# Designing a minibinder against a bacterial response regulator receiver protein

Target sequence: MEKKSILIIDDDPLTCTVIKNHLRNSMYTSTCLRKGTTASELLFRTPDDFSLIFLDRVLPDIDSSALLKSLKTHPTLRAIPVIMITANAEKSEKINAFQNGIYDLLMKPLDKKLLLLVIKRALEDSRNLVLC

Starting binder, 86 residues: SAELRADLRAALAANGGSVDAFLEDVFKKYGMYRLLPYISEDSYNDFIATSRAVDTSDPLDVEYLVDLFTVFREYALEKKAEAEAQ

Computed backbone of the complex, before any changes:
């Protein structure tokens, strides 16, 4: 069975540790990057490598909203569901993120059951759009 | 390192698998309280809440807790080094 590959973009290495643990023995694999510029370079170079992106709201080097917009304007990358991760967000920040095309938003600390549910939903919804 | 991981397993066992007691001991032993000013409130709270959710009766989850502390400590040291270089 072919595993789905997930990209995790968060400067806090705890996020990588948590998600990899929650995905242990799942059908998913994951790659962690701590900087938005590195993630952008990888995604644009290999746009077919990942099926889902976790994106932290705050990155040390670039505006995560700008990264999101660049992905959603790209003909291939726009199809990849983006799930935003945050410790805190005001209502206006949540609305803006959804307007910019995130699939969903998750609050830290990341619950295992909710994480797996959102991944499954995002991948199913992505697959259904392609088929239609 | 292998030595750090062994010490962390021993500290958890010495505390009867209690995460709160474990964290207090290792925070003292590894000087973590002096590192906290370099760590954001959100990162600290995420680490504490995540650690408290670990079921230490499962050996795989003991390794996960060891990973969480190790990664948190390394990140705190990195942030301190960044602040001192400025």
């Amino acid at each position: 069975m072919e595993k789905k590959s997930i990209l995790i973009i968060d400067d806090d290495p705890l996020t990588c540790t948590v998600i990899k643990n929650h995905l242990r023995n799942s059908m998913y694999t994951s790659t962690c990057l701590r900087k938005g510029t590195t993630a952008s370079e990888l995604l644009f170079r290999t746009p077919d490598d990942f099926s889902l992106i976790f994106l932290d709201r705050v990155l040390p080097d670039i505006d995560s909203s700008a990264l999101l917009k660049s992905l959603k304007t790209h003909p291939t990358l726009r199809a990849i569901p983006v799930i935003m991760i945050t410790a805190n967000a005001e209502k206006s920040e949540k609305i803006n993120a959804f307007q910019n095309g995130i699939y969903d938003l998750l609050m830290k600390p990341l619950d295992k059951k909710l994480l797996l549910l959102v991944i499954k939903r995002a991948l199913e919804d992505s697959r259904n759009l392609v088929l239609c | 390192s292998a030595e750090l991981r062994a010490d962390l397993r021993a500290a958890l066992a010495a505390n009867g698998g209690s995460v709160d007691a474990f964290l207090e001991d290792v925070f003292k032993k590894y000087g973590m309280y002096r590192l906290l000013p370099y760590i954001s409130e959100d990162s600290y709270n995420d680490f504490i809440a995540t650690s408290r959710a670990v079921d230490t009766s499962d050996p795989l989850d003991v390794e996960y807790l060891v990973d969480l502390f190790t990664v948190f400590r390394e990140y705190a040291l990195e942030k301190k080094a960044e602040a001192e270089a400025q």

The site combines a largely nonpolar patch on the target (Pro13, Leu14, Thr17, Val18, Pro109) with charged neighbors (Asp11, Asp12, Arg24, Arg34, Lys108). The binder meets it with helices 4 and 5. All structures and changes in binding described here come from computation, not experiment.

## The faces of helices 4 and 5

The first mutant is S43K/V71W. Binder Ser43 hydrogen-bonds to target Asp12, and Val71 rests against target Pro13. Predicted binding is much weaker, and no reliable bound arrangement emerges. Tryptophan may be too bulky beside the proline, or lysine too long to replace serine's close hydrogen bond, but the two effects cannot be separated.

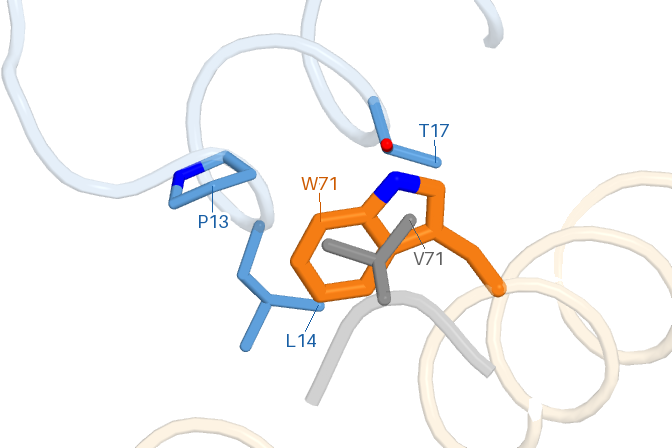
V71W near target Pro13, Leu14 and Thr17, with the old side chain gray, the new one orange and target residues blue. Each close-up shows one of several predicted models, with close polar atoms joined by dashes; the text goes by what most predictions agree on, which may be fewer bonds.

E78K reverses the charge of a binder glutamate that forms a salt bridge with target Arg34. Computed binding drops sharply, leaving the binder's placement uncertain. A lysine facing an arginine probably turns attraction into repulsion.

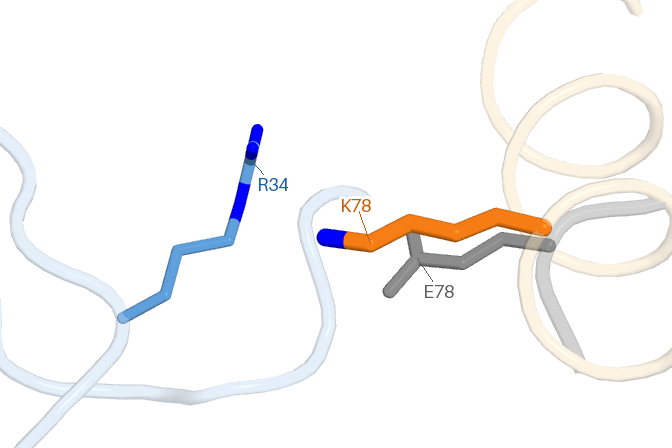
E78K beside target Arg34.

Binder Tyr64 lies across target Thr17, Val18 and Asn21, and Y64M trades its ring for a flexible chain. The swap is computed to be strongly unfavorable. Methionine keeps Val18 and Asn21 and reaches His22, while binder Val71 picks up Thr17 and binder Asp61 loses its salt bridge to target Arg24. The broad ring may hold helix 5 in a position that methionine cannot maintain.

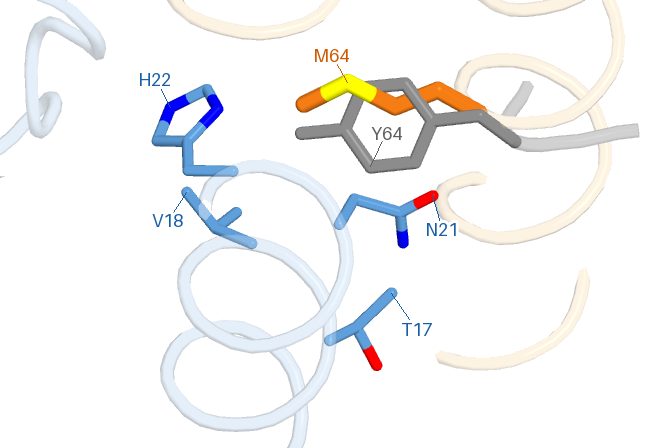
Y64M with target Thr17, Val18, Asn21 and His22.

F47V/K79H alters both helices: binder Phe47 contacts target Leu14, and Lys79 pairs with target Asp11. Predicted affinity decreases steeply, with no dependable model of the complex. Valine has less reach than phenylalanine and histidine is mostly uncharged, so either swap could be responsible.

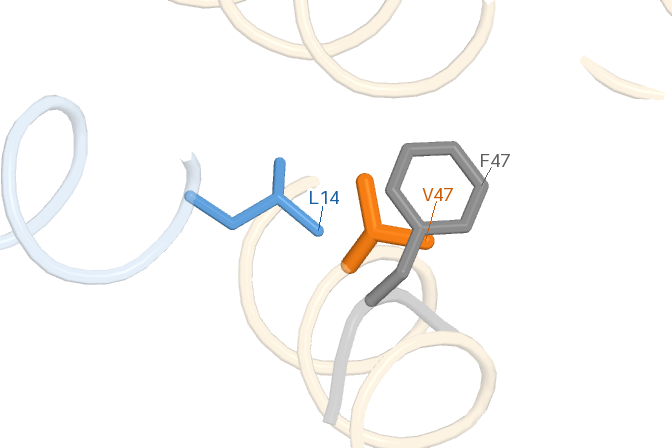
F47V next to target Leu14.

L68K replaces the binder leucine that sits against target Leu14 and Thr17. Computed binding goes far down, and the mutant finds no convincing position on the target. The likely cost is burying a charge against a mostly nonpolar surface. The starting design is still the running best.

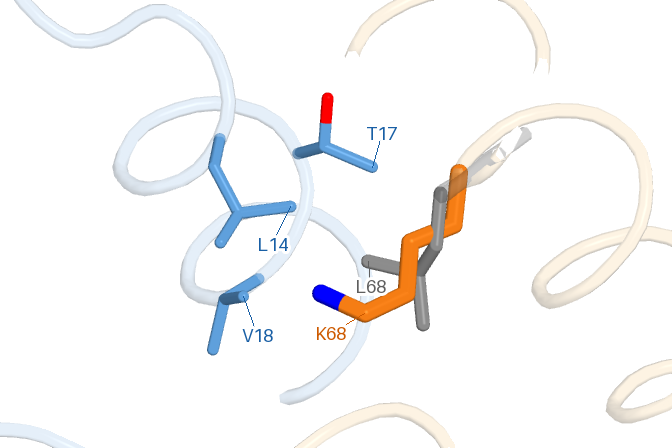
L68K, overlaid on the earlier design's pose, with target Leu14, Thr17 and Val18.

## Helix 1 and the charged and polar positions

A14G removes a methyl group in binder helix 1, where Ala14 has no lasting contact with the target. Predicted affinity increases, and this mutant becomes the running best. Glycine makes no steady contact either, so the interface offers no explanation.

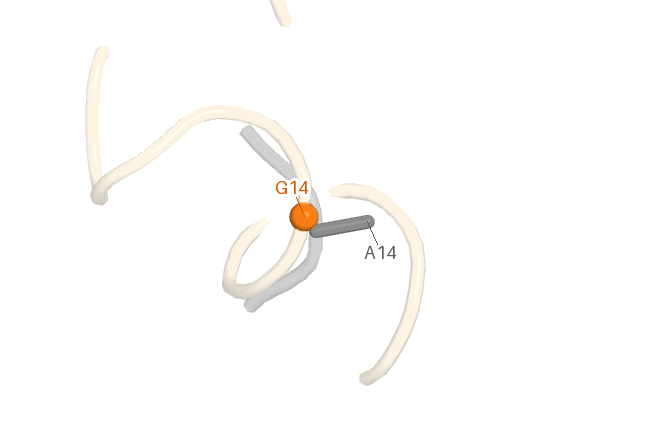
A14G, with no target residue close enough to draw.

Binder Thr50, on helix 4, only grazes target Val18 and Pro109. With T50N, predicted binding is stronger, and the swap is carried forward. Asparagine settles against Val18, and binder Asp46 no longer lies close to the like-charged target Asp12. Closer packing and reduced repulsion may both contribute.

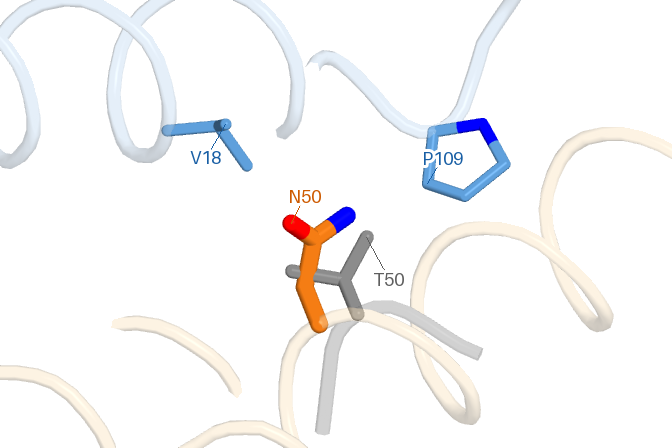
T50N with target Val18 and Pro109.

S43D/D46E changes the serine bonded to target Asp12 and the aspartate that leans on target Leu14 and Lys108. Computed binding falls a long way. Glu46 retains those neighbors, but both new carboxylates sit near Asp12, and binder Tyr75 loses its hydrogen bond to target Asp11. Crowding negative charge beside these target aspartates is the probable cause, though neither swap is tested alone.

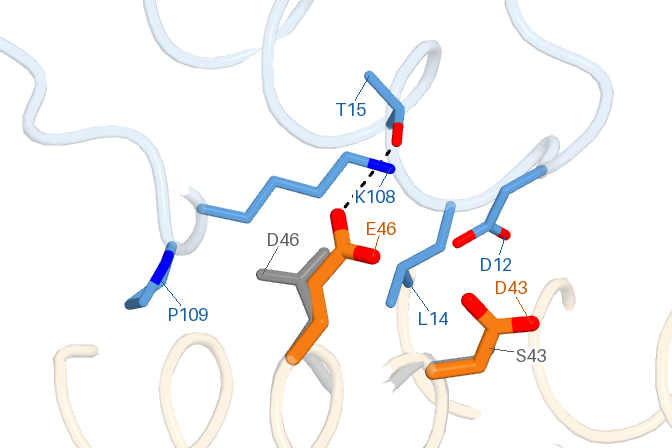
S43D/D46E with target Asp12, Leu14, Thr15, Lys108 and Pro109.

E78Q puts a neutral amide in place of the binder carboxylate paired with target Arg34. Predicted affinity decreases. Glutamine still hydrogen-bonds to the arginine, but the salt bridge is gone. Together with the larger loss for lysine, this suggests that the negative charge itself matters.

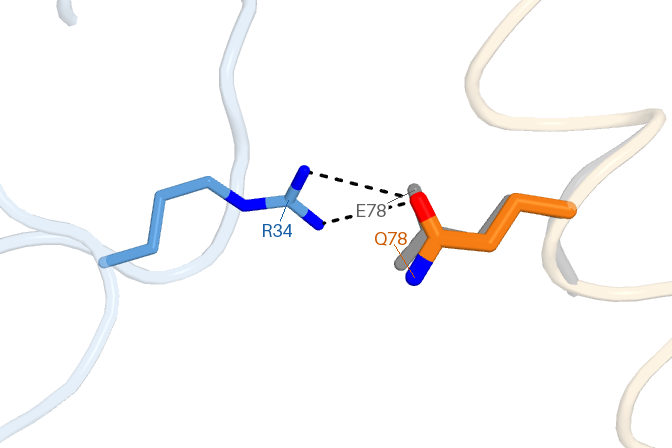
E78Q beside target Arg34.

A2D adds a charge near the binder's N-terminus, where Ala2 has no steady partner on the target. Computed binding stays about level. The aspartate finds no partner either, and the swap is not kept.

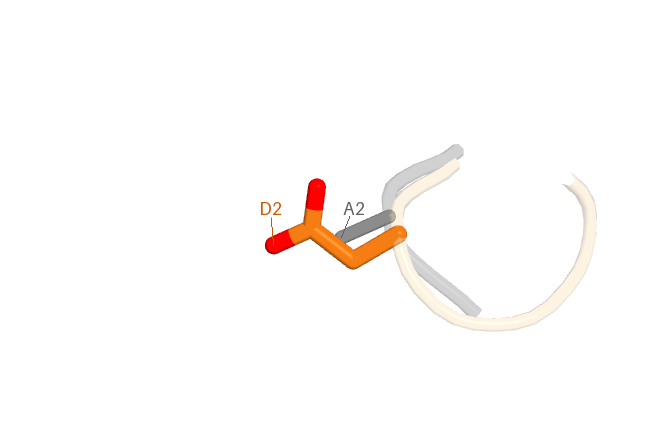
A2D, with no target residue within drawing range.

N50D converts the binder amide resting on target Val18 into an acid of nearly the same shape. Predicted binding is far weaker. Asp50 still touches Val18, but binder Asp46 loses target Leu14 and is again close to target Asp12. A charge is probably costly beside valine, and it may also push the nearby Asp46 out of place.

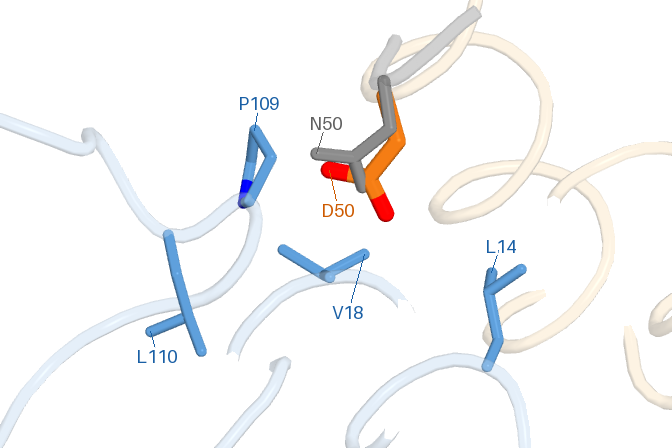
N50D with target Leu14, Val18, Pro109 and Leu110.

## The scaffold and the interface rim

E3A/I39A trims binder Glu3 in helix 1 and Ile39 in a loop, neither of which holds a contact with the target. The pair is computed to be favorable and joins the running best. The alanines also lack steady contacts, but binder Tyr75 now lies against target Arg34. A small shift in the binder is plausible, though it cannot be assigned to either swap.

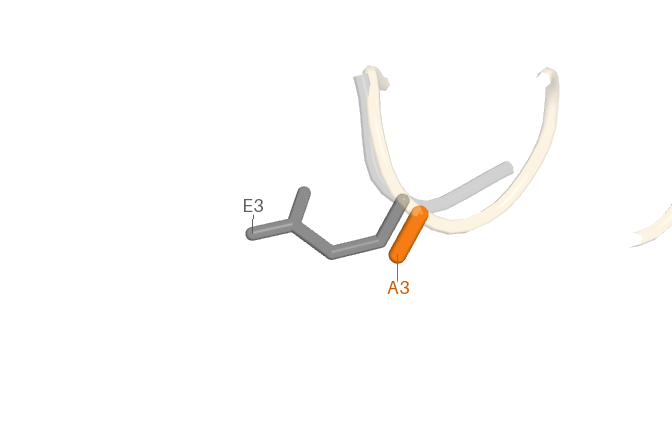
E3A, with no target residue near enough to show.

S18D/R34D changes the binder's own Ser18, in a loop, and its Arg34, in helix 3. Neither engages the target steadily. Computed binding goes up, and both swaps are retained. The aspartates form no lasting contacts, so any role for the binder's more negative overall charge is conjecture.

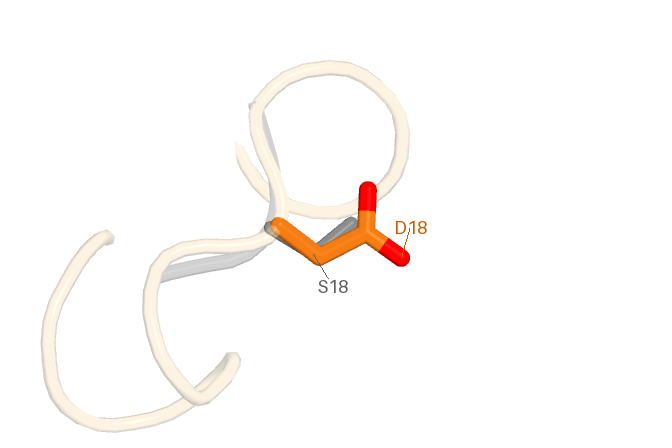
S18D, with no target residue close enough to appear.

In the running best, binder loop residue Asp58 forms a salt bridge with target Arg24, and D58G removes that side chain. Predicted affinity is essentially unchanged, so Asp58 stays. Glycine loses the contact, which may matter little because binder Asp61 also pairs with Arg24.

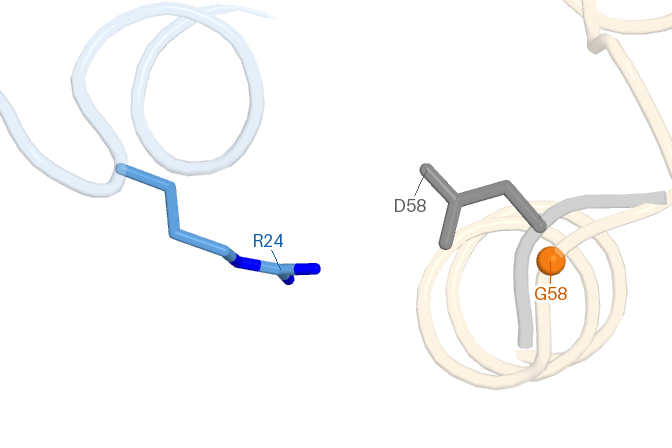
D58G near target Arg24.

N50V/K79R swaps the binder asparagine on target Val18 and the lysine bridged to target Asp11. Predicted binding is about the same, and the pair is not adopted. Valine keeps the Val18 contact, arginine has no steady partner, and binder Asp58 loses its bridge to target Arg24. Either both swaps are tolerated or a gain from one offsets a loss from the other.

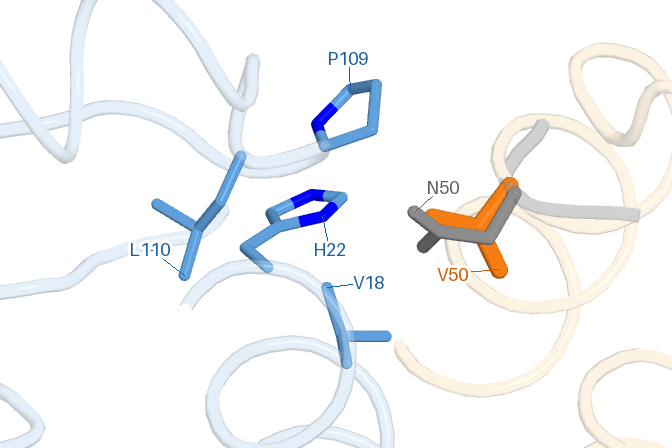
N50V with target Val18, His22, Pro109 and Leu110.

## Packing along helices 4 and 5

L60F/L68R replaces binder Leu60, which lies along target Arg24, and Leu68, which covers target Leu14 and Thr17. Predicted affinity decreases greatly, and the complex cannot be modelled with confidence. Arginine at 68 probably meets the same difficulty as lysine, although the phenylalanine could contribute too.

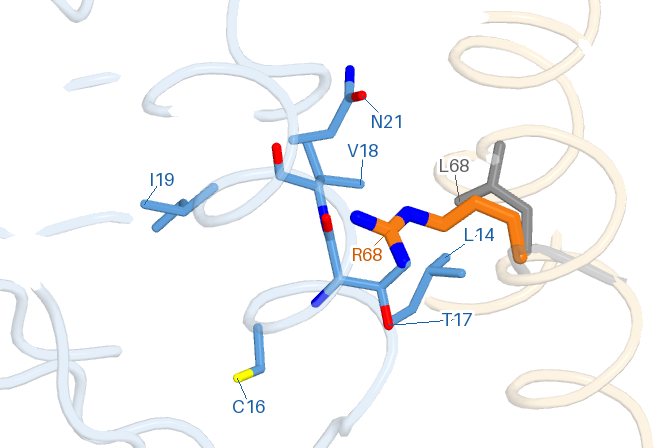
L68R, overlaid on the earlier design's pose, with target Leu14, Cys16, Thr17, Val18, Ile19 and Asn21.

D46T/E78S changes the binder aspartate against target Leu14 and Lys108 and the glutamate paired with target Arg34. Computed binding goes down. Thr46 only brushes Leu14, Val18 and Lys108, Ser78 has no steady contact, and binder Phe47 comes away from Leu14. Looser packing and the missing salt bridge could each account for the loss.

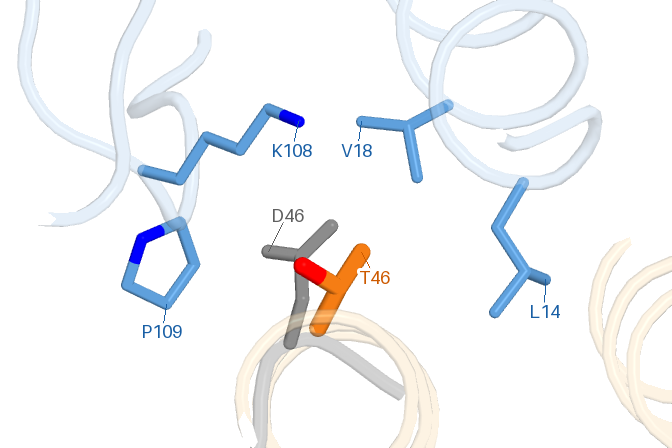
D46T with target Leu14, Val18, Lys108 and Pro109.

## The complex and the target's preferences

The overall best design carries E3A/A14G/S18D/R34D/I39A/T50N. Its predicted binding is much stronger than that of the starting design, and its interface is modelled with confidence.

Final sequence: SAALRADLRAALAGNGGDVDAFLEDVFKKYGMYDLLPYASEDSYNDFIANSRAVDTSDPLDVEYLVDLFTVFREYALEKKAEAEAQ

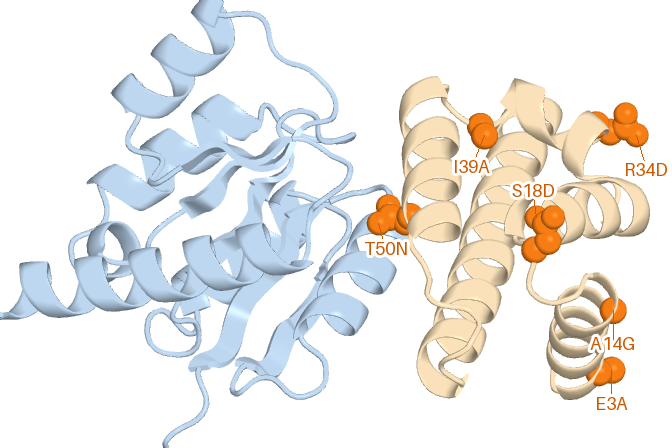
The final complex, with the target pale blue, the binder pale orange and side chains that differ from the start as orange spheres.

Over the target's nonpolar patch, the predictions favor leucine at binder position 68 and tyrosine at 64. Phe47 on target Leu14 and Val71 on target Pro13 complete that surface, though each is changed only in a double mutant. Position 50 suits a neutral side chain that reaches target Val18, with asparagine preferred over threonine.

Around the patch, they favor an acid at binder position 78 facing target Arg34, and the Ser43/Asp46 combination near target Asp12 and Lys108. Binder Asp42, Ala49, Asp61 and Tyr75 also contact the target but are never varied. The salt bridges from binder Asp58 and Lys79 appear less essential.

The predictions argue against positive charge at binder positions 68 and 78, an acid at 50, and extra negative charge near target Asp12. Swaps away from the interface can raise computed binding, but the contacts give no rule for choosing them.